The target is sirohydrochlorin chelatase from Aestuariimicrobium.

Target sequence: MSRPIVVAAHGTRSQLGQRTITRAAELLASATGAAVTVGWIDVLEPTVDEVVAGLDSPVVVPWLVGGGFHLLVDVKRAAAANPGATVLAPVGDSPGLVDALVERLGDQASDAATPVALLWAGSRMPVAQERVAEIARRLGERVGRPVTPVALAASAVPADEAVSALREGSDEPAAVSLLLAPGYFHDLAREVAAVTHPIGTHPALIAAVARDYAHLDD

Starting binder: SAAMERVEVIAEFFDKAEDLVDQGQKDKGFELEQKTIELLRSNATAAEIKEALEALVEKLKGEN

Folding the sequences together gives this model.
């Protein structure tokens, strides 16, 4: 018997963003064989509260990174109303996230001369800044050079200025997106740099979540 | 695993669909995305999915 999965995501009015989250849920269902439903933390229905309340022993996956980290409290509160629920770590903490970032960089992951910028939504909250700095540190260990977080909003330094400061000679930095879906912030990232695709439905992330799910029942 | 092989192919073609949208070919990107979802929901193997989606990509390249 497989426990149902709830993908808990930040609501968005972007149809492409909504479709990306739904695609991730469908891929996770394919990878695990479990029933998977999206529950929206805000903006949209069905809400995480509603979905979790209607399921027996659900596994809740917070589909959150960096700028959305403050919503983890809301996800945990929703899950606490169902004593059978288990909440996994947010996808922002997954080794699969860093694996996806390395794969998005492609050949640039091996090019030790090219500086790396990690473009994220931005936040004035220190805890969000610290979480993104940790992701940048882990990515830096993988690529063998420092990775600089670049906030797209909510920063004293404009993103285009921060990217410009990383140029060495005529070389542009490798810009990797720390965004889970296309939308407003990914559009901003593209105005600033030749940025990778958002993480989206990257198979490294799907595989890591599927593995964590499989091992809960062992 | 067979399931993860399917996921890898599907994710590749979701990225290709996004590339088409970014290049201003929104209708082609949407068509590729819809076929990709259809195949994910089918019983097709990773190899069958890849073959079908590669054929669609080539067809779309021939359309101006």
């Amino acid at each position: 018997m497989s426990r149902p999965i709830v993908v808990a995501a930040h609501g968005t009015r972007s149809q492409l963003g909504q479709r990306t989250i739904t695609r991730a849920a469908e891929l996770l269902a394919s990878a695990t064989g479990a029933a998977v439903t999206v529950g929206w933390i805000d903006v949209l229905e069905p809400t995480v509260d509603e979905v979790v309340a209607g399921l027996d022993s659900p596994v809740v996956v917070p589909w959150l990174v960096g700028g959305g980290f403050h919503l983890l409290v809301d996800v945990k509160r929703a899950a606490a109303a169902n004593p059978g629920a288990t909440v996994l770590a947010p996808v922002g903490d997954s080794p699969g996230l860093v694996d996806a970032l390395v794969e998005r960089l492609g050949d640039q992951a091996s090019d030790a001369a090219t500086p790396v910028a990690l473009l994220w939504a931005g936040s004035r909250m220190p805890v969000a800044q610290e979480r993104v700095a940790e992701i940048a540190r882990r990515l830096g260990e993988r690529v063998g050079r420092p990775v600089t977080p670049v906030a797209l909003a909510a920063s004293a330094v404009p993103a285009d200025e921060a990217v410009s400061a990383l140029r060495e000679g005529s070389d542009e930095p490798a810009a990797v997106s720390l965004l889970l879906a296309p939308g407003y912030f990914h559009d901003l990232a593209r105005e600033v740099a030749a940025v990778t695709h958002p993480i989206g439905t990257h198979p490294a992330l799907i595989a890591a979540v599927a593995r964590d799910y499989a091992h809960l029942d062992d | 695993s067979a399931a993860m092989e399917r996921v890898e192919v599907i994710a590749e073609f979701f990225d290709k669909a996004e590339d088409l949208v970014d290049q201003g070919q929104k209708d082609k990107g949407f068509e590729l995305e819809q076929k990709t979802i259809e195949l994910l929901r089918s019983n097709a193997t990773a190899a069958e999915i890849k073959e079908a989606l590669e054929a669609l990509v080539e067809k779309l390249k021939g359309e101006n």

All structures and binding effects described here are inferred by computation rather than observed.

## Mutant 1: E33S+L40K

E33S+L40K is predicted to make the binder hold the target far more loosely. In the starting design, E33 on the binder's second helix forms salt bridges with the target's R19 and R23, while L40 on the same helix packs against the target's E26 and L27. The mutant has no reliable modelled pose, so its contacts are unknown. Serine cannot replace the charge of E33, and lysine brings a charge to a partly hydrophobic contact. Either change could be responsible, and the starting design remains the running best.

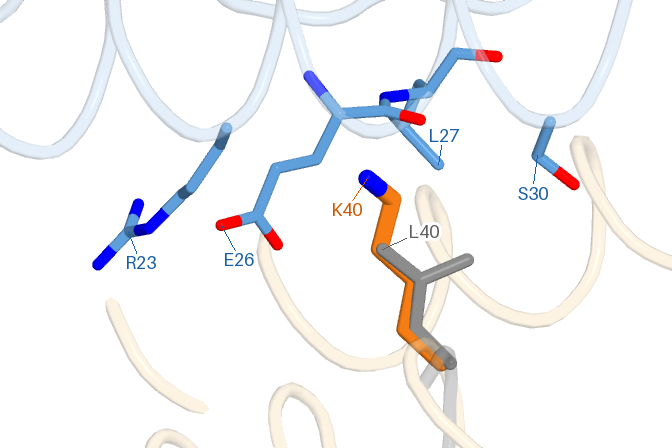
L40K, with the mutant overlaid on the earlier pose, near the target's R23, E26, L27 and S30 (old side chain gray, new one orange, target residues blue). Dashes in these pictures mark polar contacts in a single prediction; only those that persist from model to model count as bonds in the text.

## Mutant 2: E8S

The E8S variant looks, in the prediction, like a better binder than the running best. Position 8 on the binder's first helix rests against the target's P203 both before and after the substitution, and the binder's F14 gains a contact with the target's T201. Proline offers glutamate no charged partner, so a small neutral side chain may let the helix settle more comfortably here. E8S is carried forward.

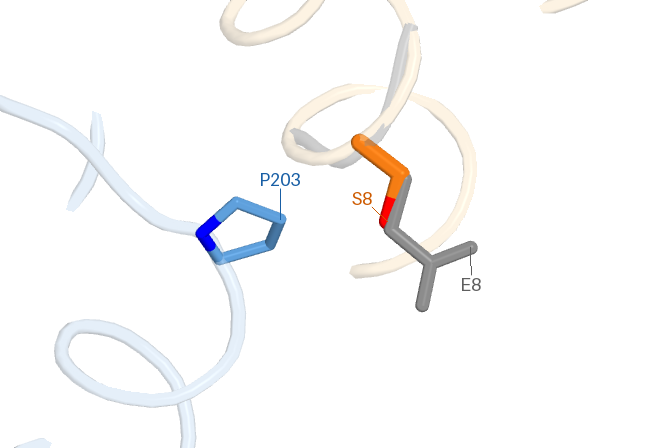
E8S beside the target's P203.

## Mutant 3: D15N

If D15N is applied to the binder, binding is expected to go down. D15, on the first helix, makes a salt bridge with the target's R104 and packs against the target's H197. Asparagine keeps the histidine contact but loses the salt bridge. Because the two side chains are almost the same size, the missing negative charge is the likely cause. D15 stays.

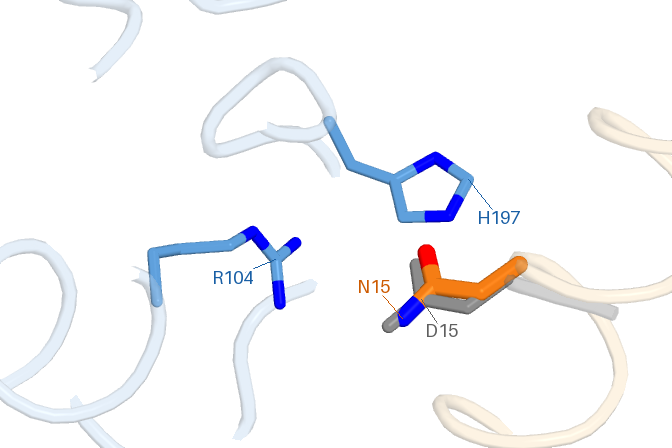
D15N with the target's R104 and H197.

## Mutant 4: F14L+E18Q

Should F14L+E18Q be made, recognition of the target is predicted to improve. On the binder's first helix, F14 lies against the target's R23, L27 and T201, and the smaller leucine keeps R23 and T201 but no longer reaches L27. One turn along, E18 hydrogen-bonds to the target's H197. Glutamine gives up that bond, stays against the histidine and adds a contact with the target's P182.

A neutral amide may suit the proline's surroundings better than a carboxylate does, but this mutant cannot separate the two substitutions. Both join E8S in the running best.

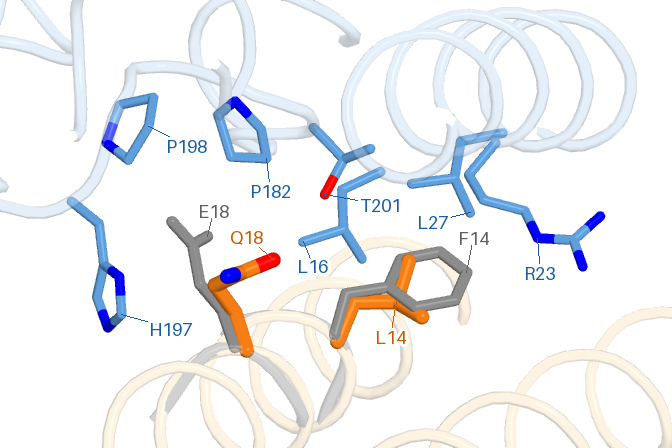
F14L and E18Q among the target's L16, R23, L27, P182, H197, P198 and T201.

## Mutant 5: Q18R+D19E

With Q18R+D19E, the modelled binder grips the target much more loosely. In the running best, Q18 sits against the target's P182 and H197, and the binder's D19 hydrogen-bonds to that same histidine. The mutant cannot be placed on the target with confidence. Arginine adds bulk and positive charge facing a surface already rich in arginines, while the extra methylene of glutamate could move the acid out of hydrogen-bonding position. Both explanations are plausible, and neither substitution is kept.

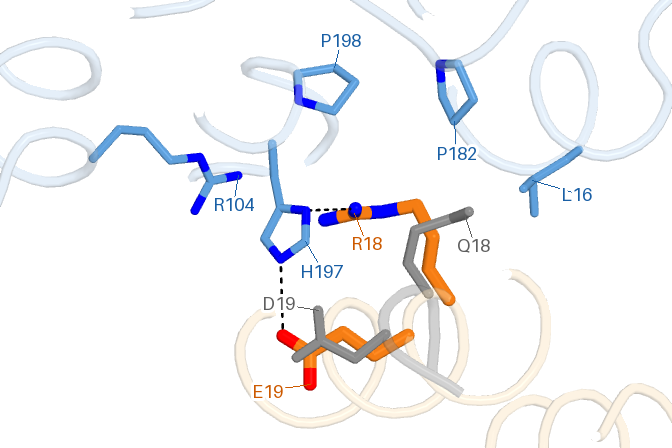
Q18R and D19E with the target's L16, R104, P182, H197 and P198.

## Mutant 6: A11M+L14M

Computationally, the A11M+L14M variant looks like a far worse binder than the running best. The binder's A11 touches the target's P203, and methionine there extends to T201 and H202 as well. At binder position 14, methionine keeps the target's R23 but loses T201. Elsewhere, the binder's S8 leaves P203, while its M4 and E33 gain packing against the target's I206 and R19, respectively.

The added contacts do not translate into better predicted binding. A long side chain at position 11 may disturb how the first helix sits, although L14M could also contribute. The pair is dropped.

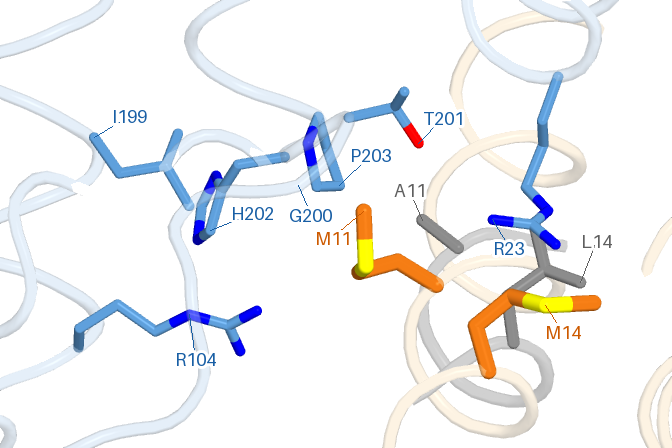
A11M and L14M near the target's R23, R104 and the stretch from I199 to P203.

## Mutant 7: A3M+E33S

If A3M+E33S is applied, predicted binding goes down sharply. The binder's A3, near the start of the first helix, only grazes the target's S30 and A31, while E33 pairs with the target's R19 and R23. No dependable pose emerges for the mutant. E33S also appears in mutant 1, with a similar result, which casts suspicion on the loss of those salt bridges. It has a companion substitution each time, however, and the added bulk of methionine may matter here too. The running best is unchanged.

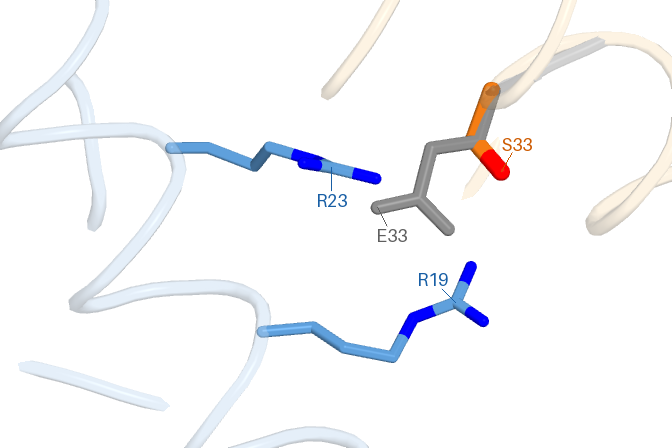
E33S, with the mutant overlaid on the earlier pose, facing the target's R19 and R23.

## Mutant 8: E33L+L40F

Should E33L+L40F be made, recognition is expected to deteriorate severely. Leucine at binder position 33 could lie along the aliphatic parts of the target's R19 and R23, but cannot balance their charge as glutamate does. Phenylalanine at position 40 is hydrophobic like the leucine it replaces, but presents a larger, rigid ring to the target's E26 and L27.

The model finds no convincing placement, so these remain chemical inferences. Removal of the acid is common to mutants 1, 7 and 8, though mutants 1 and 8 also share the loss of L40. Both original residues stay.

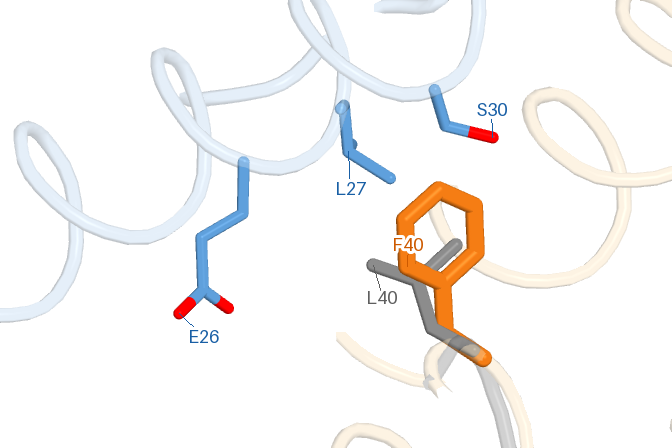
L40F, with the mutant overlaid on the earlier pose, beside the target's E26, L27 and S30.

## Mutant 9: A11L+R41S

A11L+R41S gives a binder predicted to attach far more loosely. In the running best, A11 contacts the target's P203. R41, on the binder's second helix, forms a salt bridge with the target's E26 but also lies near the like charge of the target's R23. The mutant's pose is too uncertain to read contacts from.

Serine would remove the repulsion and the salt bridge together, and leucine may crowd position 11, as suspected for methionine in mutant 6. The two effects cannot be told apart, and neither substitution is retained.

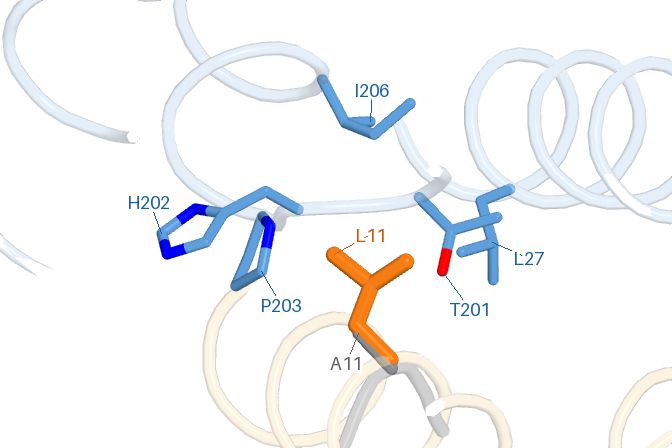
A11L, with the mutant overlaid on the earlier pose, among the target's L27, T201, H202, P203 and I206.

## Mutant 10: M4R

The M4R variant looks like a much worse binder than the running best in the calculation. M4, early in the binder's first helix, covers the target's P203 and A207. With arginine in its place, no trustworthy pose is found. These target side chains are nonpolar, which suits methionine but would offer a guanidinium group little in return for the water it gives up. As a lone substitution, M4R shows that this position is sensitive. M4 is kept.

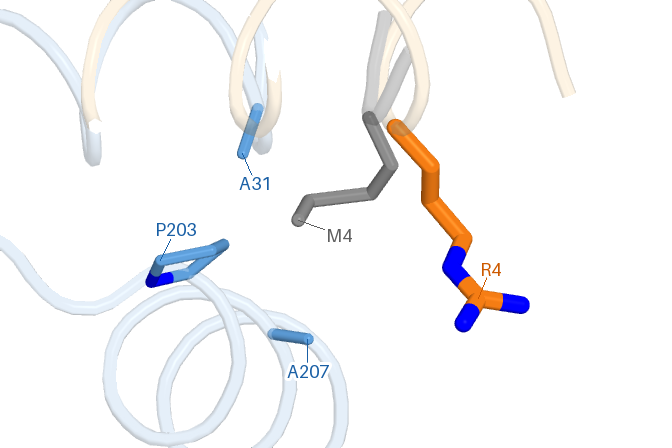
M4R, with the mutant overlaid on the earlier pose, near the target's A31, P203 and A207.

## Mutant 11: I37Y

If I37Y is applied to the binder, computed binding goes down steeply. I37, on the second helix, packs against the target's R23. Tyrosine keeps that contact and also reaches the target's E26, to which it hydrogen-bonds. The binder's E33 gains packing on the target's R19, and the binder's R41 is no longer close to R23.

These changes all appear favorable, so the contacts do not explain the result. The large ring may carry a cost in fit that they do not reveal. I37 stays.

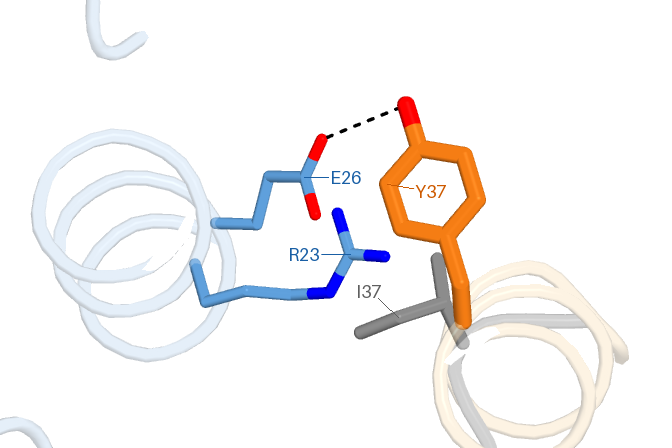
I37Y with the target's R23 and E26.

## Mutant 12: D15E

Should D15E be made, recognition is predicted to continue essentially unaltered. Like aspartate, glutamate forms the salt bridge with the target's R104 and lies against the target's H197. The binder's V7 and S8 lose contact with the target's P203, and its Q18 with H197, at no evident net cost. Together with D15N, this suggests that charge matters more than exact length at position 15. The running best keeps D15.

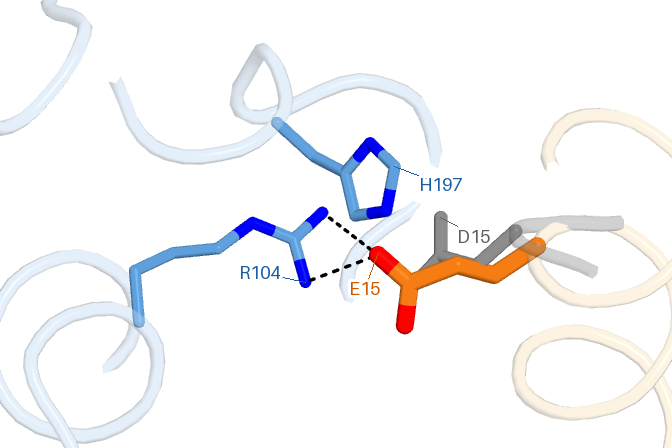
D15E with the target's R104 and H197.

## Mutant 13: S8M+I10Y

With S8M+I10Y, the binder is expected to hold the target much more loosely. Beforehand, the binder's S8 touches the target's P203 and its I10 touches the target's L27. Afterwards, the model cannot settle on a credible pose. Both substitutions enlarge side chains on the first helix, which may prevent it from lying close to the target. Either could be enough alone, and the pair is discarded.

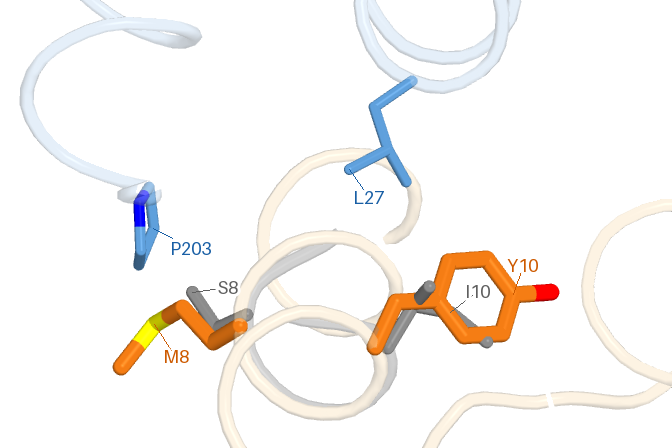
S8M and I10Y near the target's L27 and P203.

## Mutant 14: I10G+L14F

The I10G+L14F variant looks like a better binder than the running best, as modelled. Glycine at binder position 10 all but abandons the contact that isoleucine makes with the target's L27. The restored F14 reaches L27 instead, keeping the target's R23 and giving up T201.

The surrounding interface also shifts. The binder's V7 gains the target's S30, Q18 hydrogen-bonds to the target's R23, and E33 packs against the target's R19. Meanwhile the binder's S8, I37 and L40 lose contact with the target's P203, R23 and L27, respectively.

Glycine usually costs helix stability, but here it may make room for the phenylalanine or let the helix approach more closely. Neither substitution is isolated, and both are carried forward.

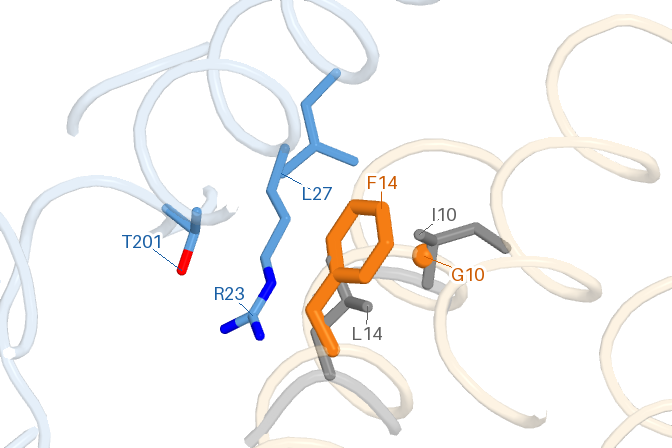
I10G and L14F with the target's R23, L27 and T201.

## Mutant 15: A11G

If A11G is applied, predicted binding stays roughly flat. The binder's A11 packs against the target's P203, whereas glycine only brushes the target's L27 and T201. The binder's S8 regains P203 and its D15 adds a hydrogen bond to T201, which may offset the lost methyl group. Position 11 thus appears to accept either small residue. A11 is retained.

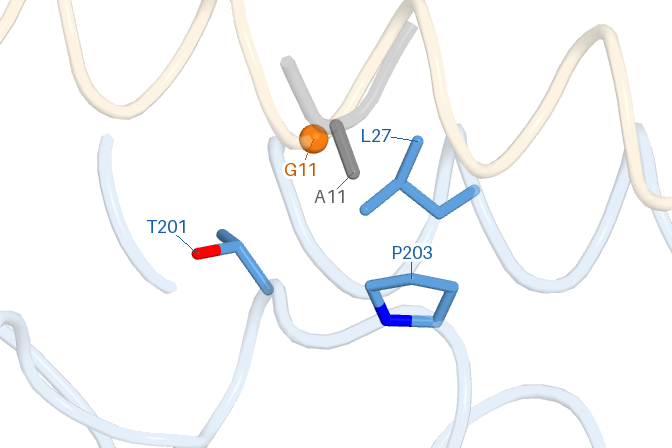
A11G among the target's L27, T201 and P203.

## The resulting design

The best design overall is mutant 14: SAAMERVSVGAEFFDKAQDLVDQGQKDKGFELEQKTIELLRSNATAAEIKEALEALVEKLKGEN

It differs from the start by E8S+I10G+E18Q, position 14 having returned to phenylalanine. It is predicted to bind far better than the starting design, and its interface is modelled with confidence.

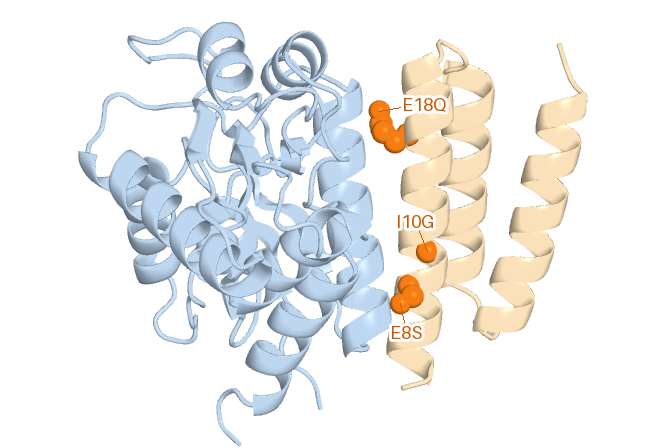
The final complex, with the target pale blue, the binder pale orange and the side chains that differ from the start as orange spheres.

## What the target wants

The predictions favor a first helix that lays nonpolar side chains on the target's hydrophobic surface. The binder's M4 covers the target's P203 and A207, V7 sits among the target's L27, S30, A31, P203 and I206, and F14 spans the target's R23 and L27. Small residues are favored between them: serine at 8, alanine or glycine at 11, and glycine at 10 when paired with F14.

The target's arginines are met by acids. Binder position 15 takes aspartate or glutamate opposite R104, the best-supported charge requirement. The binder's E33 pairs with R19 and R23 and appears important, though it is never changed alone, and its D22 pairs with R190 but is untested.

In the final model, the binder's neutral Q18 packs against the target's L16 and P182 and hydrogen-bonds to R23. The binder's D19 hydrogen-bonds to the target's H197, while I37 and R41 engage the target's E26 by packing and a salt bridge, respectively.

The predictions argue against arginine at binder position 4, asparagine at 15 and tyrosine at 37. On the less direct evidence of paired substitutions, they also disfavor removing the acid at 33, introducing Q18R+D19E, and placing bulky residues at 8, 10 or 11.